Student: Which surface of the target, a bacterial PTS EIIA type-4 domain-containing protein, does this minibinder cover?
Target: MSDESQALDPGEEPSSEPSSEPSSEPSSEVRGIVLTHGTMCHGMVDAVRKITGAGDEVLLAISNEGLGPEALLRMVTEVVGEGPVIIFTDLQTGSCALAARFACRDPGTRTVVFGANLPMLLDFVFQRHLPLEELVERLVERGKTGIRALERNNPDAHRTAPGG
Starting binder: GEEEVRERAVKLLEKYMEKRGLGEMLEDMLEDPNITLPDLLFMFLEDVPPEPENRELVEEFIEMVREEFPGNEVLMRRIRNR

Predicted structure:
Amino acid sequence: MSDESQALDPGEEPSSEPSSEPSSEPSSEVRGIVLTHGTMCHGMVDAVRKITGAGDEVLLAISNEGLGPEALLRMVTEVVGEGPVIIFTDLQTGSCALAARFACRDPGTRTVVFGANLPMLLDFVFQRHLPLEELVERLVERGKTGIRALERNNPDAHRTAPGG
Amino acid sequence: GEEEVRERAVKLLEKYMEKRGLGEMLEDMLEDPNITLPDLLFMFLEDVPPEPENRELVEEFIEMVREEFPGNEVLMRRIRNR
């Protein structure tokens, strides 16, 4: 009867460590590349890693710092590689957007999402198993809903839910 | 107005991109109807380095912005000095 009192053993916590496996086989899940002016991408990817644990194999930062448009395009083209990819850019024009548009010019496994923000990138980490077209629609919506101003105090807002 | 400024911005960007061998890529981008005038102006400011060989193109851009935004001398000075 009292044999079950061992349940509080600290050794029971990690029953399954996350697989930090080598990337010996291609993943069918979408990879993300955060491509921005300056060092913005590094801060975004760092925040994602600190919150979720996701590494560069999930979300990779590329900065245009120190690169002209043609050199950036070559680098992005090489990094995109094979398999499904979303390139997230800060703006919809400029060298980053130009390189992203070119790298994703063939339909199917690659696309660009402009105007990325942290809520969008966090959602990407959790939803990257989705088919690419469905994923993109979701991420755009999440990015938009993640941008809002603080609502001012409204005493009537807590009385009843209208229509719902 | 805005359409005239847009056409001048595109013409200036075309000069720059053709010199770099990127003209076809610029044309593809410009087919996107969501590209705005600020997007175009920002693209030039961010992607044209302040090198001596680019000075003529930079001066054309500065004049275009001055004509559209008269009286913004602080902005003009900052652009010229970057």

Tutor: It covers a helical patch around the target's L98, R101 and F102, the neighboring Q92–G94 loop, and edges near E70 and H37. Every structure and binding effect described here is predicted by computation, not measured.

Student: What do the binder swaps R20H, M25I and D28E do in the first trial?

Tutor: This design is expected to be a stronger binder and becomes the incumbent, the design that further swaps build on. In binder helix 1, H20 rests against target E70, where arginine formed a salt bridge. In helix 2, I25 trades methionine's contact with target L73 for L98, R101 and R105, keeping F102. The longer E28 forms a salt bridge to target R105, as does the unchanged E24. No swap can be credited alone.

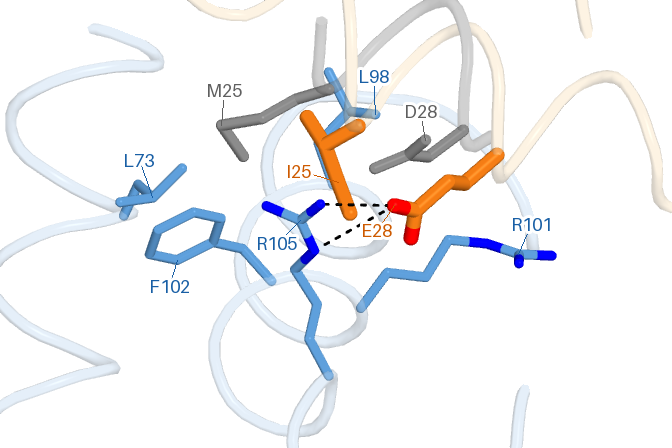
M25I and D28E near target L98, R101, F102 and R105, with old side chains gray, new ones orange and target residues blue. Here and below, any dashes link polar atoms that lie close in one sampled model; a bond that most other predictions lack is treated as absent in the text.

Student: And H20N, E24N, E28A and M43F?

Tutor: Expect a far weaker binder, with no reliable pose. Both acids paired with target R105 disappear, and a rigid ring replaces helix 3's flexible M43, which lay against target T93, G94 and L98. Either change could hurt.

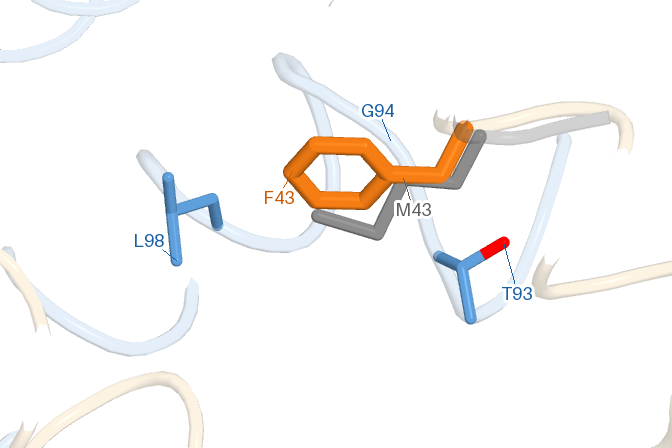
M43F beside target T93, G94 and L98.

Student: How about E24D, D32R and D47R?

Tutor: A much weaker binder is predicted, its placement uncertain. The binder's loop residue D32 paired with target R101, so arginine there may be repelled. Helix 3's D47 had hydrogen-bonded to the backbone of target S95, and the acid at 24 now has less reach.

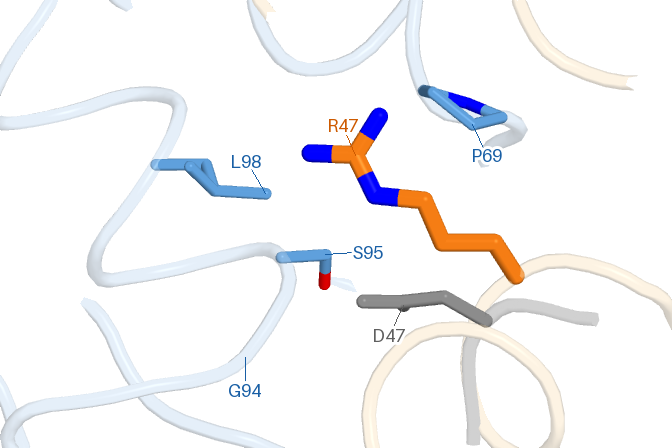
D47R among target P69, G94, S95 and L98.

Student: What does H20Y do alone?

Tutor: It is expected to bind about as well, so the incumbent stays. Tyrosine leans on target P69 instead of E70, while binder E24 and D32 lose their salt bridges. The new packing may offset those losses.

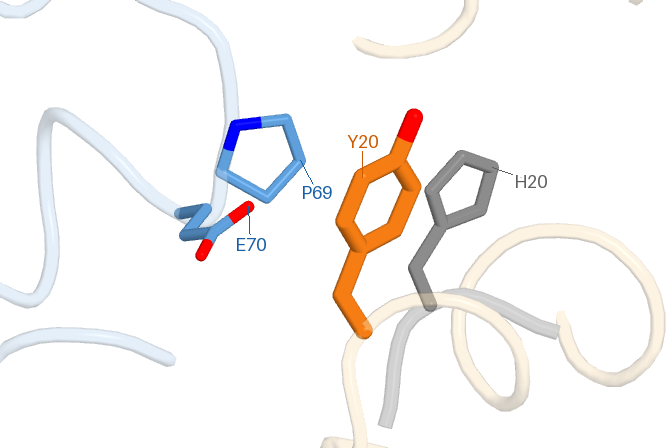
H20Y near target P69 and E70.

Student: What about E24P with M29D?

Tutor: The prediction is a far weaker binder that finds no convincing position. Proline removes a salt bridge and may distort helix 2. Aspartate puts a charge where methionine nestled against target T93, L98 and R101, plausibly a costly place for one.

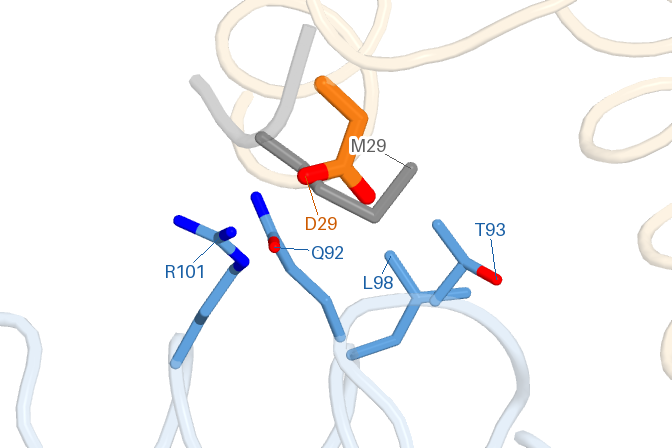
M29D near target Q92, T93, L98 and R101.

Student: How do H20K, I25V, L26F and N34R fare?

Tutor: Together they are expected to make a weaker binder. K20 only grazes target E70, and the smaller V25 misses R105. F26 gains packing on target L98 and R34 keeps the loop's backbone hydrogen bond to Q92, but binder D39 and M43 lose some of their hold on the target's Q92–T93 stretch.

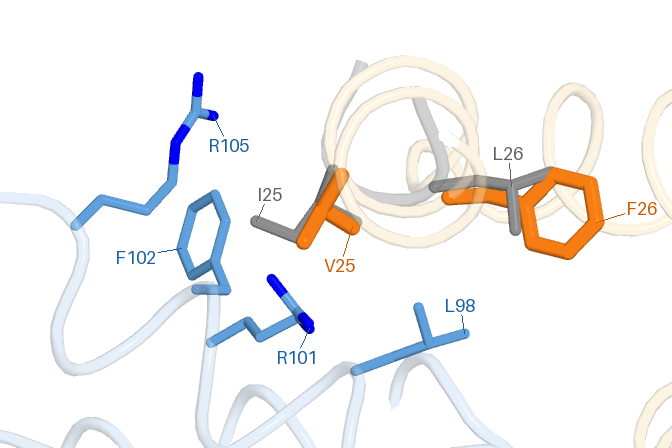
I25V and L26F facing target L98, R101, F102 and R105.

Student: And L22E, E24Y and N34T?

Tutor: This should be a much weaker binder, and no dependable pose emerges. Helix 2's L22 sat against target P69, so glutamate brings charge to a nonpolar contact, near the acidic E70. Tyrosine also cannot replace the salt bridge to target R105.

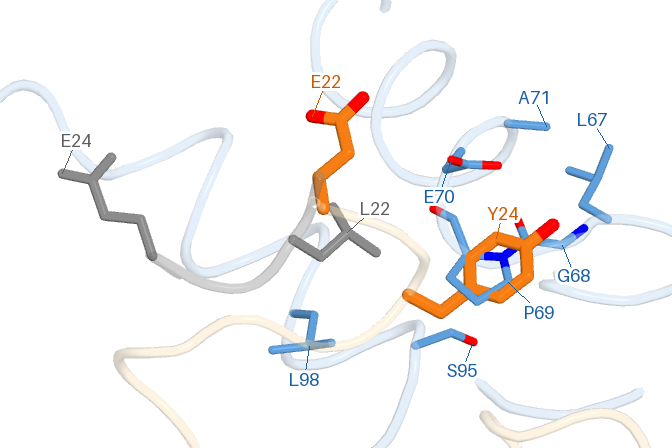
E24Y and L22E, laid onto the earlier design's pose, with target P69, E70, S95 and L98 among the residues drawn.

Student: What happens with I25W?

Tutor: It is expected to be a weaker binder. Tryptophan still meets target L98, F102 and R105 but loses R101, and the neighboring E24 loses its salt bridge. The large ring probably fits this spot less well than isoleucine.

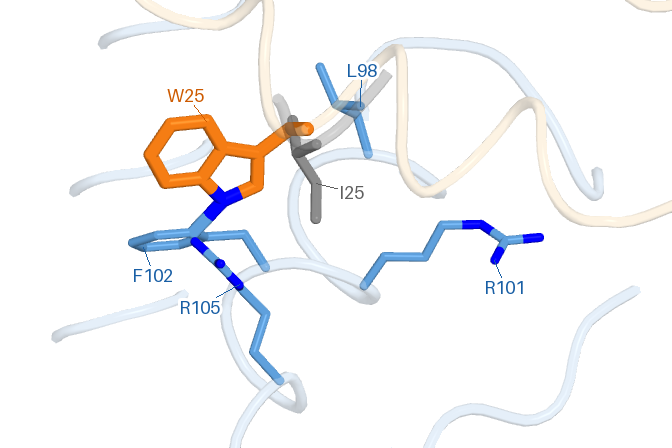
I25W against target L98, R101, F102 and R105.

Student: What about I25V, E28K, D39N and M43L?

Tutor: A far weaker binder is expected, with no trustworthy docking arrangement. Lysine puts a positive charge opposite target R105. Helix 3's D39, which hydrogen-bonded to target Q92 and T93, loses its charge, and two packing residues change shape. Their effects cannot be separated.

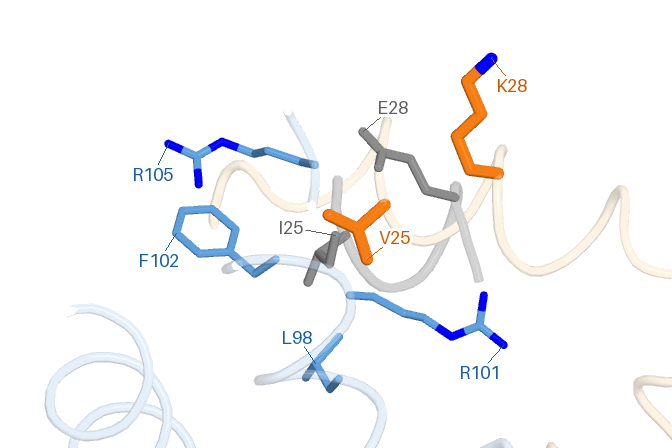
I25V and E28K near target L98, R101, F102 and R105.

Student: And N34A, D39E, L40F and E46D?

Tutor: These are predicted to give a much weaker binder whose position is unresolved. Both acids keep their charge but change length, which may spoil hydrogen bonds from D39 to the target loop and from helix 3's E46 to target N64. F40 also adds bulk near target T93.

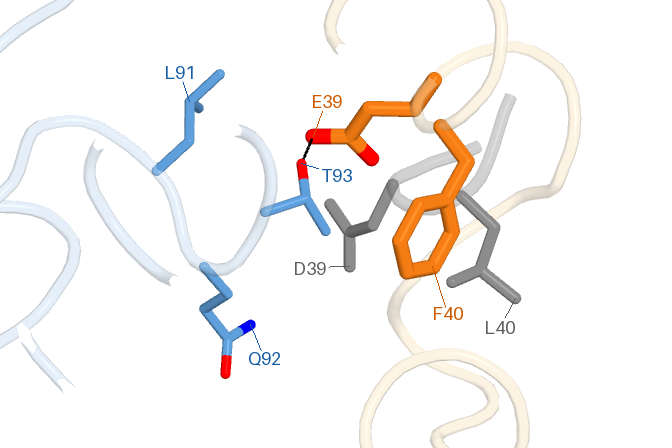
D39E and L40F beside target L91, Q92 and T93.

Student: How does E24D with T36I do?

Tutor: The expectation is a weaker binder. The shorter D24 hardly reaches target R105, and binder E28 and D32 lose their salt bridges too. In the binder loop, I36 gives up threonine's faint contact with target Q92. The lost charge pairs seem the likelier cause.

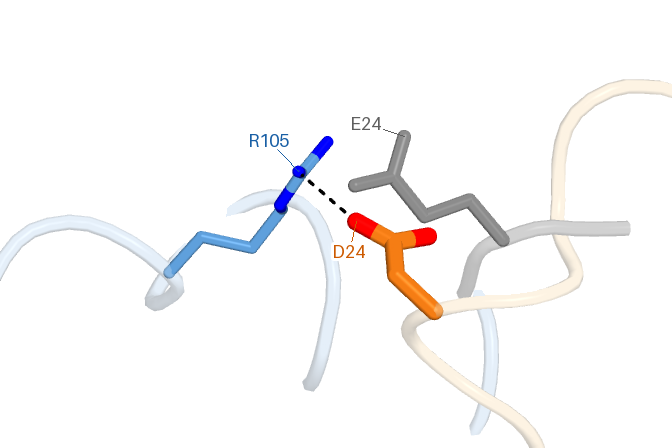
E24D near target R105.

Student: What does D47M do?

Tutor: It is expected to be a stronger binder and becomes the incumbent. Methionine gives up aspartate's hydrogen bond to the backbone of target S95, but keeps the packing on P69, G94 and S95 and adds L98. Binder E46 now bonds to that backbone instead. A flexible nonpolar side chain apparently suits the space between target proline and leucine.

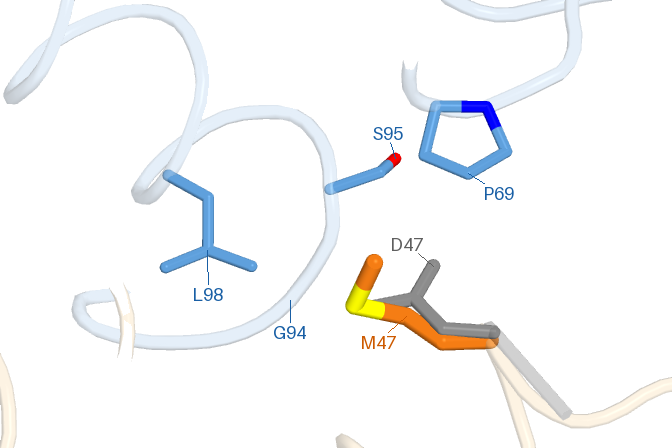
D47M among target P69, G94, S95 and L98.

Student: And N34H with P38R?

Tutor: A stronger binder is predicted, and this takes over as incumbent. H34 keeps the same backbone hydrogen bond to target Q92, and position 38 in helix 3 makes no lasting target contact before or after. The contacts don't explain the gain.

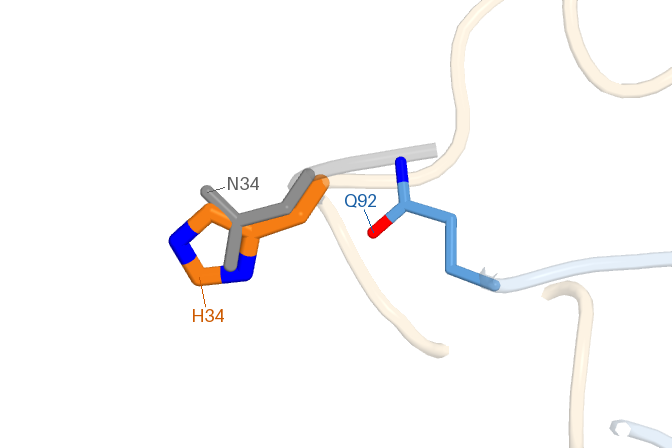
N34H beside target Q92.

Student: What about L30I, E31A and L45F?

Tutor: The result is expected to be a weaker binder. These positions in helices 2 and 3 have no persistent contact with the target, and binder M29 even gains one with target A97. The contacts leave the loss unexplained.

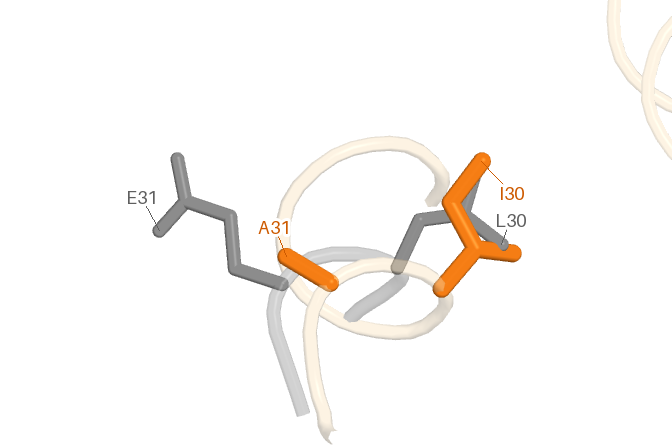
L30I and E31A, with no target residue close enough to draw.

Student: How do H34L, M43T and M47Q fare?

Tutor: Expect a far weaker binder. L34 keeps the backbone bond to target Q92. T43 exchanges methionine's packing for a hydrogen bond to the backbone of target G94, and Q47 retains only P69 and L98. Binder L22 and I25 also lose packing, and E28 shifts from target R105 to R101. Polar groups seem poor substitutes for the methionines.

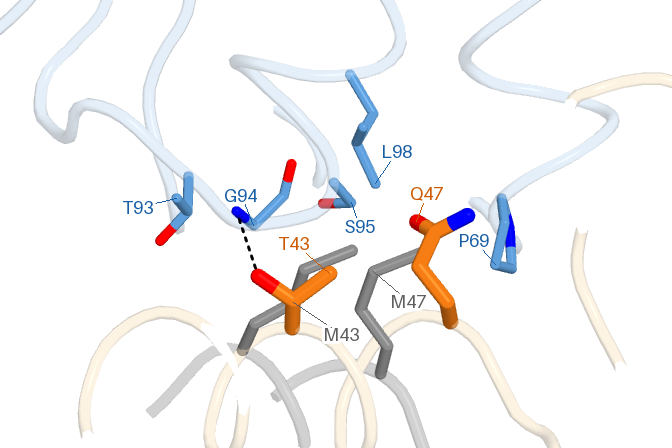
M47Q and M43T near target P69, T93, G94, S95 and L98.

Student: And K11R, L26F, V58I and M64I?

Tutor: This is expected to be a stronger binder and replaces the incumbent. F26 just brushes target L98, as leucine did, while R11 in helix 1 and I58 and I64 in helix 4 make no regular target contact. Any benefit may be indirect, since the contacts don't account for it.

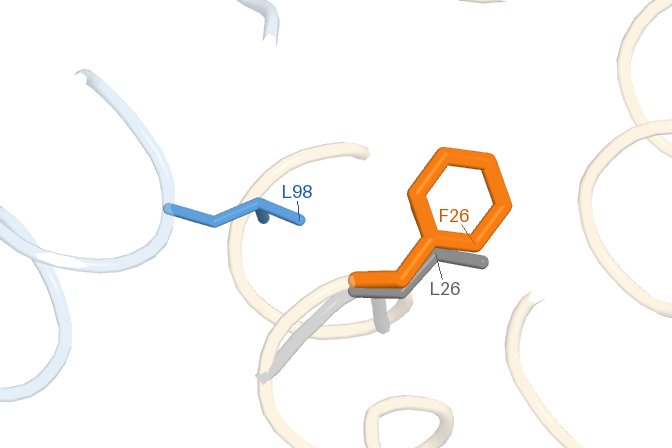
L26F near target L98.

Student: Which design is best overall?

Tutor: That one, carrying K11R, R20H, M25I, L26F, D28E, N34H, P38R, D47M, V58I and M64I. It is expected to be a far stronger binder than the start, and its interface is predicted with confidence.
Final binder: GEEEVRERAVRLLEKYMEKHGLGEIFEEMLEDPHITLRDLLFMFLEMVPPEPENRELIEEFIEIVREEFPGNEVLMRRIRNR

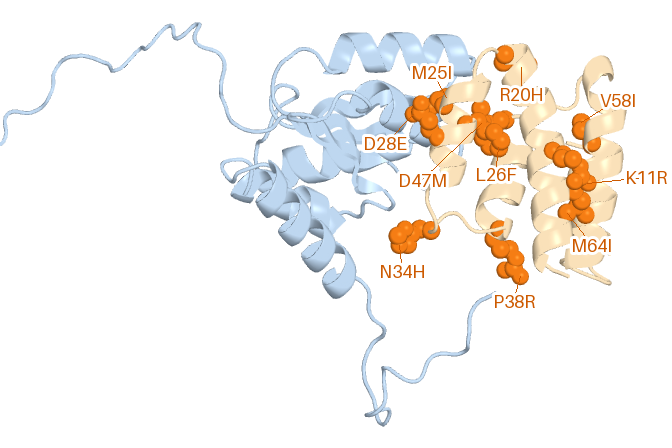
The final complex, with the target pale blue, the binder pale orange and side chains that differ from the start as orange spheres.

Student: So what does this target want from a binder?

Tutor: The predictions favor a nonpolar center around target L98, formed by binder M17, I25, M29, M43 and M47, with L22 on target P69. Single swaps support isoleucine over tryptophan at 25 and methionine over aspartate at 47.

Around that center they favor acids: binder E24 and E28 for target R105, D32 for R101, D39 for Q92 and T93, and E46 for H37, N64 and S95. Binder position 20 accepts histidine or tyrosine, and 34 bonds to target Q92 through the backbone with several different side chains.

They disfavor positive charges facing the target's arginines, polar replacements for the central methionines, and removing or resizing those acids, though these warnings rest on swaps made in combination.